# Interface mutations in an antibody Fv against a DUF7693 domain-containing protein

The target is a DUF7693 domain-containing protein, with the sequence: MTHRRSPNARDVYQCLRNVALGVHHLEVAARRDGGLIDVGIQGWQLTLALDTEGLAHCVRCQAPDGEQAGLEHWQRYGTNPADLLSLWERTQLERLLAP

The starting Fv, numbered sequentially along each chain, is: VH: QVQLQQSGPRLVRPSQTLSLTCAISGDSVSNSKVAWSWIRQSPSRGLEWLGRTYYKSSWINDYAVSVKSRITVNPDTSRNQFTLQLNSVTPEDTALYYCARLILDADELPFDYWGQGTLVTVSS VL: QSALTQPASVSGSPGQSITISCTGTSSNDIDDEDLSWYQQHPDKAPKVLLYDVSKRPSGVSSRFSGSKSGNTASLTISGLQAEDQADYHCSSWAGSTWYVFGGGTKLTVL

In silico complex, binder last:
């Protein structure tokens, strides 16, 4: 029996890493108040939070298979997908997220 | 092999502070892949998670709602240990207290190493 | 009152199979990906038996199996042995309530 699980922080990090490396395209679907940006990446849907220091957190995600996760799920492990990004990867993503 | 060795007083008077120490060998209290937790057990409430401390760029503490106003969990990197402080205790805090390691990874065991337990009695 | 509901006791004879249930309450749903079971012998700390509903750590007998249907998880012990006499606790991540545990089930081997 196949066990489907909610995306962990590492799964979402790999999704973001592929964008930073230029392997996958990031599409901005919406820019919302409070620095929230909704993006699509190869069937993933993410909500990213930006503050004055740059990319702060991934707030929620939906994987291509429809499984979802958010801050409350990742809090279990004391981490966030954005925390796994290197400085270089973070800088690449922040450039792509700029208006 | 990871080992957790507990110490601290076994009798505490009501209104005082309960303080326990968990010494770690075979791992570091600052290991960012794990959290260091306190769990207690009583006949009336069973096992009850109290809180944890862990290091991710800074020290982070998470506390159960039921004790959040009274609890502090502190790491001590120089002695490779962590402590529980529970203020303003009542007889309802009488329990067997455990420290435990939690792996912060979805694909790994939850509380994989436990201390030996310390029975703390709160009585006047 | 425990956050997860378990029967207080279960008994069985050697060689039989028994099942221990763990049911979420209206305020504490069981997390499919974070349900675990612990075995606790007298005067010992709990030891993890199963995690993520049905995964066995290295060294845990295949006689222990787990499943979940809706808001109820089950621990099944097949081929019951005398050393299985212990307390069994379920636990789950519960979001803003953090980790929660069942009240425990005392298994007696007759």
């Amino acid at each position: 029996m196949t066990h489907r699980r909610s995306p962990n922080a590492r799964d979402v990090y790999q999704c973001l890493r592929n964008v930073a490396l230029g392997v996958h395209h990031l599409e901005v679907a919406a820019r919302r108040d409070g620095g929230l940006i909704d993006v699509g990446i190869q069937g993933w849907q993410l909500t990213l939070a930006l503050d004055t220091e740059g990319l702060a957190h991934c707030v929620r995600c939906q994987a291509p298979d429809g499984e979802q996760a958010g801050l409350e799920h990742w809090q279990r492990y004391g981490t966030n997908p954005a925390d796994l990004l290197s400085l270089w990867e973070r800088t690449q993503l922040e450039r792509l997220l700029a208006p | 092999q990871v080992q957790l060795q507990q110490s601290g007083p076994r009798l505490v008077r009501p209104s005082q502070t309960l303080s326990l120490t968990c010494a770690i060998s075979g791992d570091s209290v600052s290991n960012s892949k794990v959290a260091w937790s306190w769990i207690r057990q009583s006949p009336s409430r069973g096992l009850e998670w109290l809180g944890r401390t862990y290091y991710k760029s800074s020290w982070i503490n998470d506390y159960a709602v039921s004790v959040k106003s009274r609890i502090t969990v502190n790491p001590d990197t120089s002695r490779n240990q962590f402590t529980l402080q529970l203020n303003s205790v009542t007889p309802e805090d009488t329990a067997l207290y455990y420290c435990a390691r939690l792996i912060l990874d979805a694909d790994e065991l939850p509380f994989d190493y436990w201390g030996q337990g310390t029975l703390v009695t709160v009585s006047s | 009152q425990s956050a997860l509901t378990q029967p207080a006791s279960v008994s069985g004879s050697p060689g039989q199979s028994i099942t221990i249930s763990c049911t979420g309450t209206s305020s504490n749903d069981i997390d499919d990906e974070d349900l675990s079971w612990y075995q606790q012998h007298p005067d010992k700390a709990p030891k993890v038996l199963l995690y993520d509903v049905s995964k066995r750590p290295s060294g845990v007998s295949s006689r222990f199996s787990g499943s979940k249907s809706g808001n109820t998880a089950s621990l099944t012990i097949s081929g019951l042995q005398a050393e299985d006499q212990a307390d069994y606790h379920c636990s789950s991540w519960a979001g803003s309530t953090w980790y929660v545990f069942g009240g425990g089930t005392k298994l007696t081997v007759l």

All structures and outcomes described here are computed predictions of the binding interface, not experimental measurements.

1. The first trial makes heavy-chain A106E in CDR-H3, where alanine rests against target Tyr77. The mutation is predicted to stabilize the complex, and the variant becomes the reference, the best design so far, on which subsequent trials build. Glu106 keeps the Tyr77 contact and also packs against and hydrogen-bonds to target Asn8, suggesting that the longer, polar side chain reaches a partner that alanine cannot.

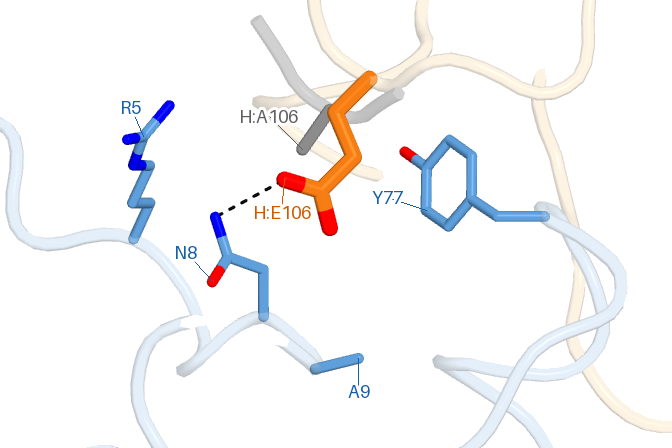
Heavy-chain A106E near target Asn8 and Tyr77, with the old side chain in gray, the new one in orange and target residues in blue. The close-ups each come from a single predicted structure, whose polar contacts are dashed; only those that persist from model to model count as bonds in the text.

2. Light-chain E33R/V53L changes Glu33 of CDR-L1, which lies against target Arg5 and Ser6 and hydrogen-bonds to the Ser6 backbone, and Val53 of CDR-L2, which has no persistent contact. The pair is predicted to be tolerated without benefit, and the reference stands. Arg33 keeps the backbone bond and forms a salt bridge with target Asp11, while Leu53 grazes target His3. Placing a positive charge beside Arg5 may offset the gains.

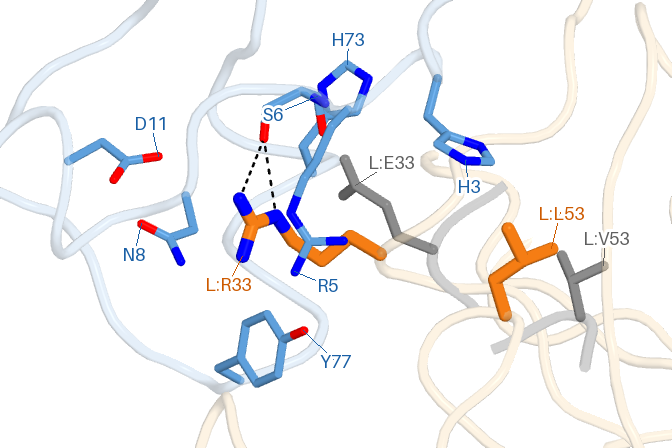
Light-chain E33R/V53L with target His3, Arg5, Ser6, Asn8 and Asp11.

3. Heavy-chain I60Y, at a CDR-H2 position without lasting target contact, accompanies light-chain E33R beside target Arg5 and Ser6. This combination is expected to reduce affinity and is dropped. Tyr60 finds no partner. Arg33 contacts target Ser6 and Asn8 but here lacks the Asp11 salt bridge, so its value may depend on the surrounding sequence.

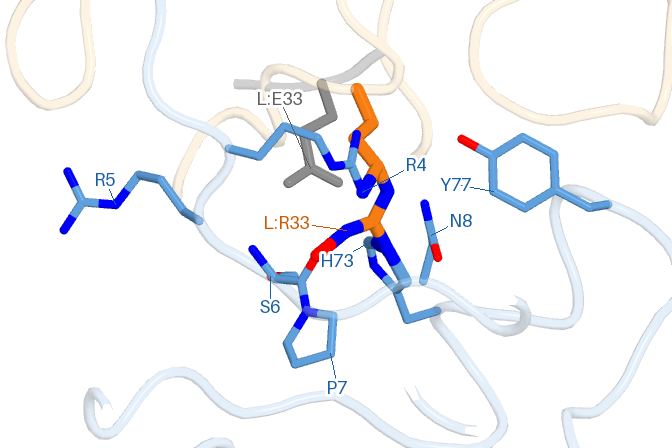
Light-chain E33R with target Arg5, Ser6 and Asn8.

4. Heavy-chain Y54T replaces a CDR-H2 ring lying on target Gly78, while light-chain S96N alters a CDR-L3 serine that brushes target Glu72. The pair is predicted to be severely damaging and is discarded. No reliable binding arrangement emerges. Glycine leaves backbone exposed for a flat ring to cover, which threonine may do poorly, although Asn96 could also contribute.

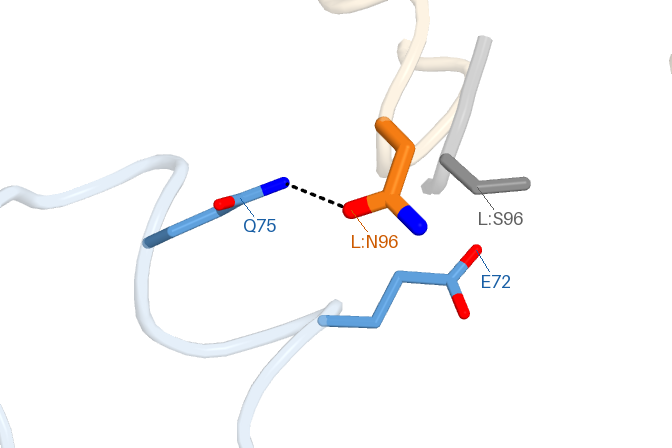
Light-chain S96N with target Glu72 and Gln75.

5. Heavy-chain E106A reverts the glutamate contacting target Asn8 and Tyr77, and light-chain W98T replaces a CDR-L3 tryptophan resting on target Gln75. Together they are predicted to destabilize the complex greatly, and neither is kept. The Fv can no longer be placed with confidence. Because the starting design forms a modelled interface with Ala106, Thr98 probably contributes to the loss.

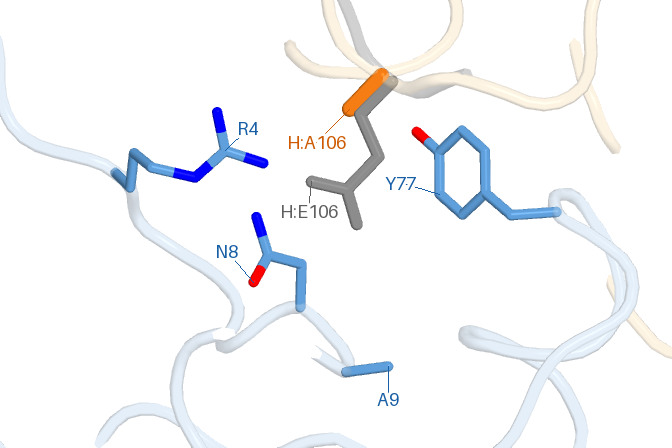
Heavy-chain E106A with target Arg4, Asn8, Ala9 and Tyr77.

6. Heavy-chain I103V changes a CDR-H3 residue whose backbone hydrogen-bonds to target Arg76, and light-chain W98I replaces the ring on target Gln75. A large reduction in affinity is expected, so the reference is retained. Neither new residue holds a contact, and the Fv shifts, breaking the salt bridge between light-chain Asp34 and Arg76. New contacts elsewhere apparently fail to compensate.

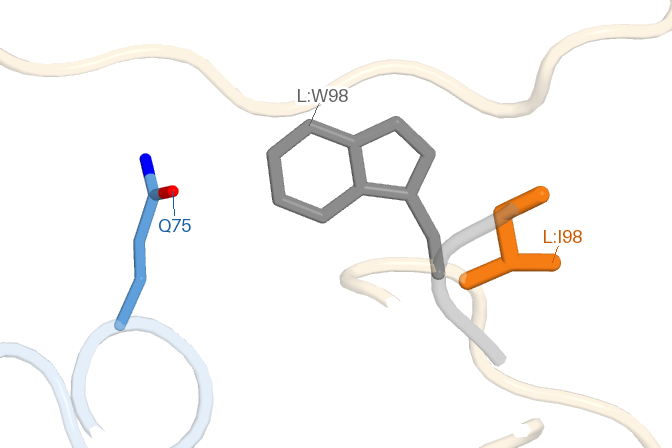
Light-chain W98I with target Gln75.

7. Light-chain W98I, at the target Gln75 contact, is next paired with heavy-chain D105G, where the CDR-H3 aspartate only skims target Tyr77. The variant is predicted to be highly damaging and is set aside. Its position on the target is uncertain. Glycine may loosen the loop, but suspicion also falls on Ile98, shared with the previous trial.

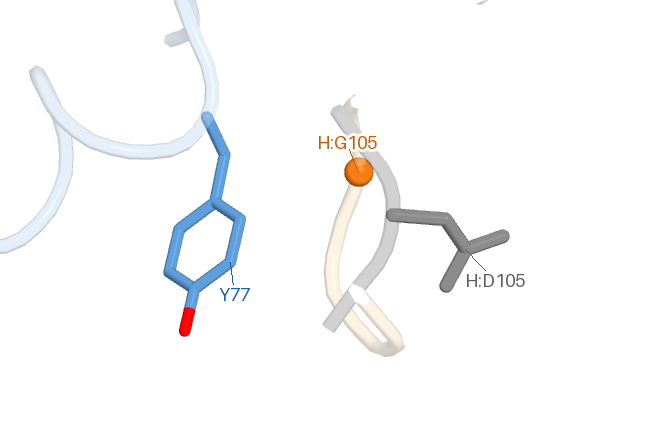
Heavy-chain D105G near target Tyr77, with the variant superimposed on the earlier design's pose.

8. Heavy-chain L109P in CDR-H3 and light-chain N28F in CDR-L1 alter residues with no stable target contact. They are predicted to be tolerated, leaving the reference unchanged. Neither replacement engages the target, which plausibly explains the neutral result, despite changes elsewhere that include a salt bridge from heavy-chain Glu106 to target Arg5.

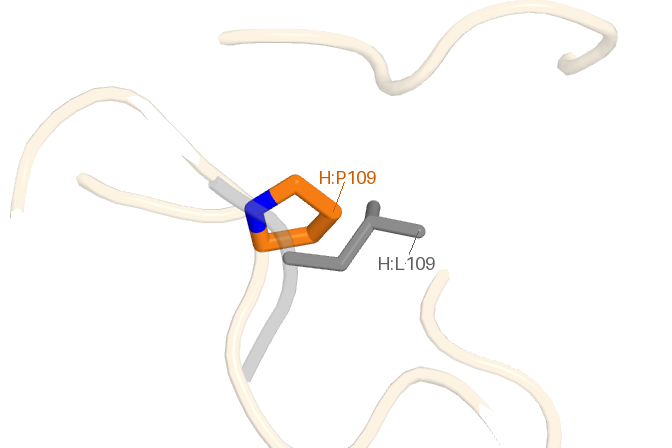
Heavy-chain L109P, with no target residue near enough to draw.

9. Heavy-chain L102E/L104V changes the CDR-H3 leucines that lie against target Arg76 and Tyr77, respectively. The mutations are expected to reduce affinity sharply and are rejected. The prediction settles on no dependable complex. Although glutamate could in principle pair with arginine, this surface may need leucine's nonpolar bulk at one or both positions.

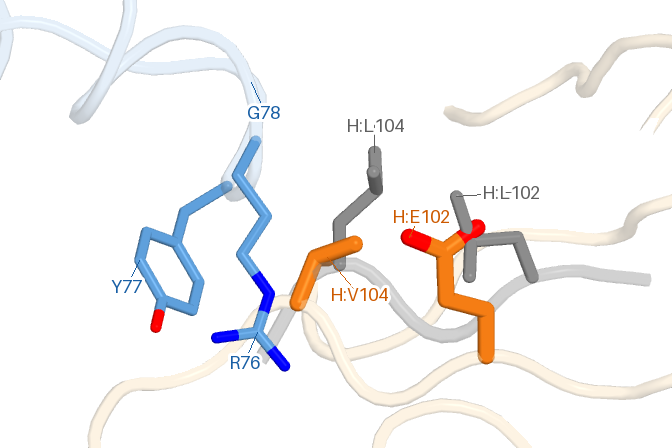
Heavy-chain L102E/L104V with target Arg76, Tyr77 and Gly78.

10. Heavy-chain L104N replaces the leucine on target Tyr77, while light-chain W93V removes a CDR-L3 tryptophan that covers target Gln75 and Arg76 and hydrogen-bonds to the Glu72 backbone. The pair is predicted to destabilize the complex severely and is not retained. No binding mode is clearly defined. Lost packing is a likely cause, since asparagine is polar and valine much smaller than tryptophan, but their effects cannot be separated.

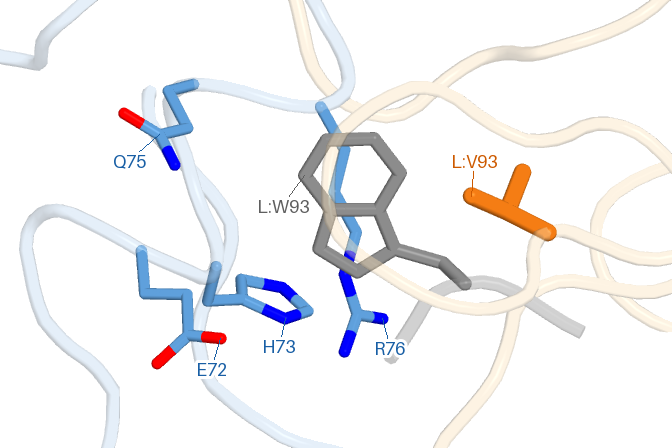
Light-chain W93V with target Glu72, His73, Gln75 and Arg76.

11. Heavy-chain I103P, at the backbone contact with target Arg76, is combined with light-chain E33R, beside target Arg5 and Ser6. The combination is predicted to be advantageous and becomes the reference. Pro103 preserves the backbone bond, and Arg33 bridges to target Asp11 despite the nearby Arg5. Hydrogen bonds also appear from heavy-chain Lys56 to target Thr79 and from the light-chain Asp32 backbone to Arg5. Since E33R brings no gain with its earlier partners, proline may help by stiffening CDR-H3, though it is not tested alone.

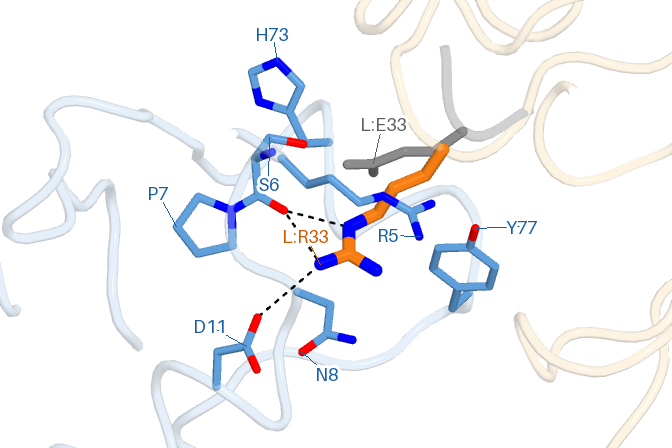
Light-chain E33R with target Arg5, Ser6, Asn8 and Asp11.

12. Heavy-chain L102F enlarges the leucine on target Arg76. Light-chain D32R reverses the charge of a CDR-L1 aspartate that packs and hydrogen-bonds along target Arg5 and Ser6, close to the acidic Glu67. The variant is predicted to be strongly damaging and is discarded. Arg32 pairs with Glu67 but loses Arg5, Phe102 contacts target Tyr77 instead of Arg76, and heavy-chain Pro103 loses its backbone bond. The new salt bridge seems insufficient to repay these disruptions.

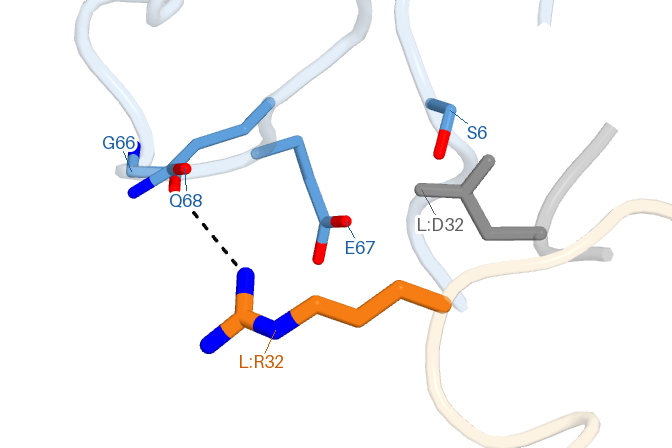
Light-chain D32R with target Ser6 and Glu67, with the old binder superimposed on the new pose.

13. Light-chain D32E/R33K preserves both charges, at positions that contact target Arg5 and Ser6 and, for Arg33, also Asn8 and Asp11. Affinity is expected to fall, and the reference stays. Neither Glu32 nor Lys33 maintains a target contact, suggesting that side-chain length and hydrogen-bond geometry matter here as well as charge.

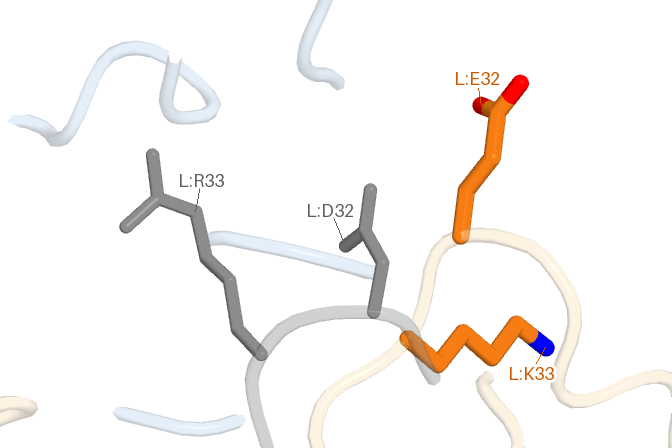
Light-chain D32E/R33K, with the old binder superimposed on the new pose and no target residue near enough to draw.

14. Light-chain Y99W changes a CDR-L3 tyrosine that both lies against and hydrogen-bonds to target Arg76. This single mutation is predicted to destabilize the complex and is not adopted. Trp99 keeps the packing but not the hydrogen bond, and heavy-chain Leu102 loses contact with Arg76. The tyrosine hydroxyl probably matters, and the larger ring may disturb its neighbours.

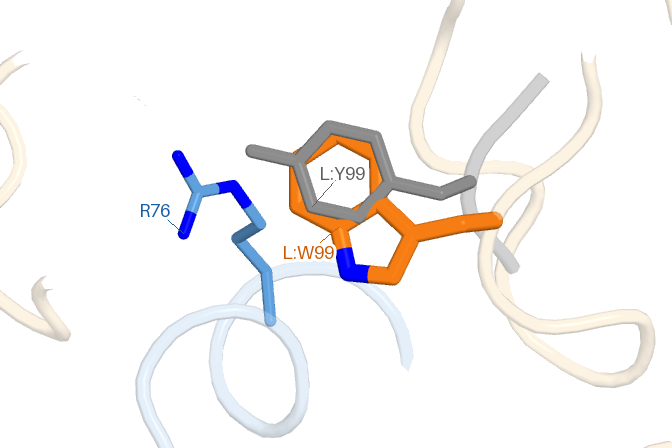
Light-chain Y99W with target Arg76.

15. Light-chain N28V/W98L replaces an asparagine without lasting target contact and the tryptophan on target Gln75. The pair is expected to enhance affinity and becomes the reference. Val28 stays out of contact and Leu98 only grazes Gln75, but heavy-chain framework Asp62 now hydrogen-bonds to that glutamine. Leucine may make room for this bond while supporting the loop better than β-branched threonine or isoleucine, although no trial changes position 98 alone.

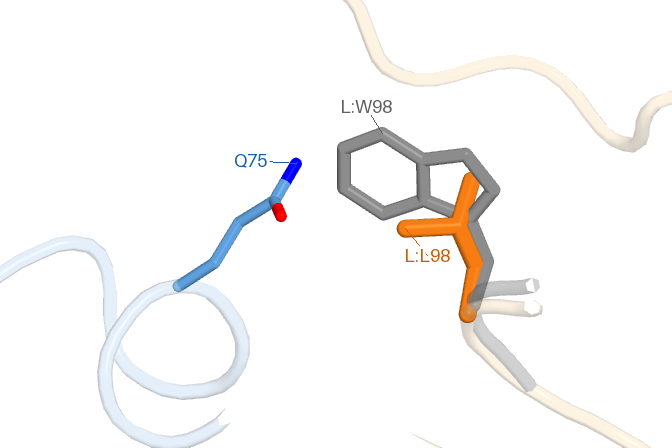
Light-chain W98L with target Gln75.

The best design overall comes from trial 15 and carries heavy-chain I103P/A106E and light-chain N28V/E33R/W98L. It is predicted to form a far more stable complex than the starting Fv, with a confidently modelled interface.

Its sequence is: VH: QVQLQQSGPRLVRPSQTLSLTCAISGDSVSNSKVAWSWIRQSPSRGLEWLGRTYYKSSWINDYAVSVKSRITVNPDTSRNQFTLQLNSVTPEDTALYYCARLPLDEDELPFDYWGQGTLVTVSS VL: QSALTQPASVSGSPGQSITISCTGTSSVDIDDRDLSWYQQHPDKAPKVLLYDVSKRPSGVSSRFSGSKSGNTASLTISGLQAEDQADYHCSSWAGSTLYVFGGGTKLTVL

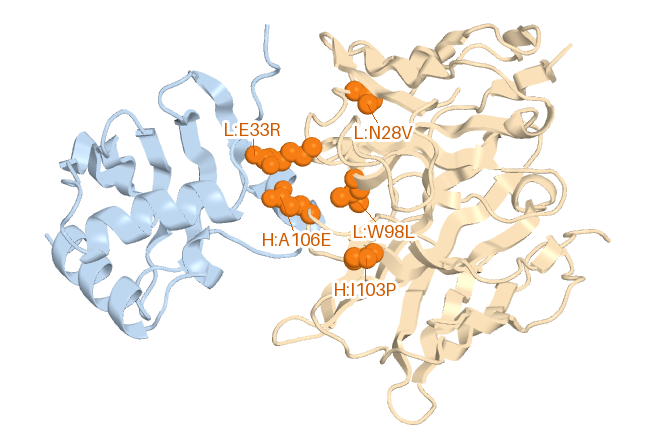
The whole final complex, with the target in pale blue, the binder in pale orange and side chains that differ from the start as orange spheres.

The predictions favor a binder that surrounds the target segment from Gln75 to Thr79, especially Arg76. That arginine meets an acid at light-chain Asp34, aromatic rings at light-chain Trp93 and Tyr99, the latter also supplying a hydrogen bond, and nonpolar bulk at heavy-chain Leu102 beside the backbone of Pro103. Heavy-chain Leu104 and Tyr54 provide aliphatic and aromatic cover for target Tyr77 and Gly78, while heavy-chain Arg52, Lys56 and Asp62 add hydrogen bonds along the segment.

Near the target's N-terminus, the predictions favor polar side chains of suitable reach: heavy-chain Glu106 for target Asn8, light-chain Asp32 for Arg5 and Ser6, and light-chain Arg33 for Asp11, in combination with heavy-chain Pro103. Acids at heavy-chain Asp107 and light-chain Asp52 pair with target Arg10 and Arg5.

The predictions disfavor smaller or more polar replacements for the residues packed around target Arg76 to Gly78, larger rings at heavy-chain position 102 or light-chain position 99, β-branching in place of leucine at light-chain position 98, and CDR-L1 substitutions judged on charge alone. Most of these preferences are inferred from paired mutations, so the clearest evidence is for glutamate at heavy-chain position 106 and tyrosine at light-chain position 99.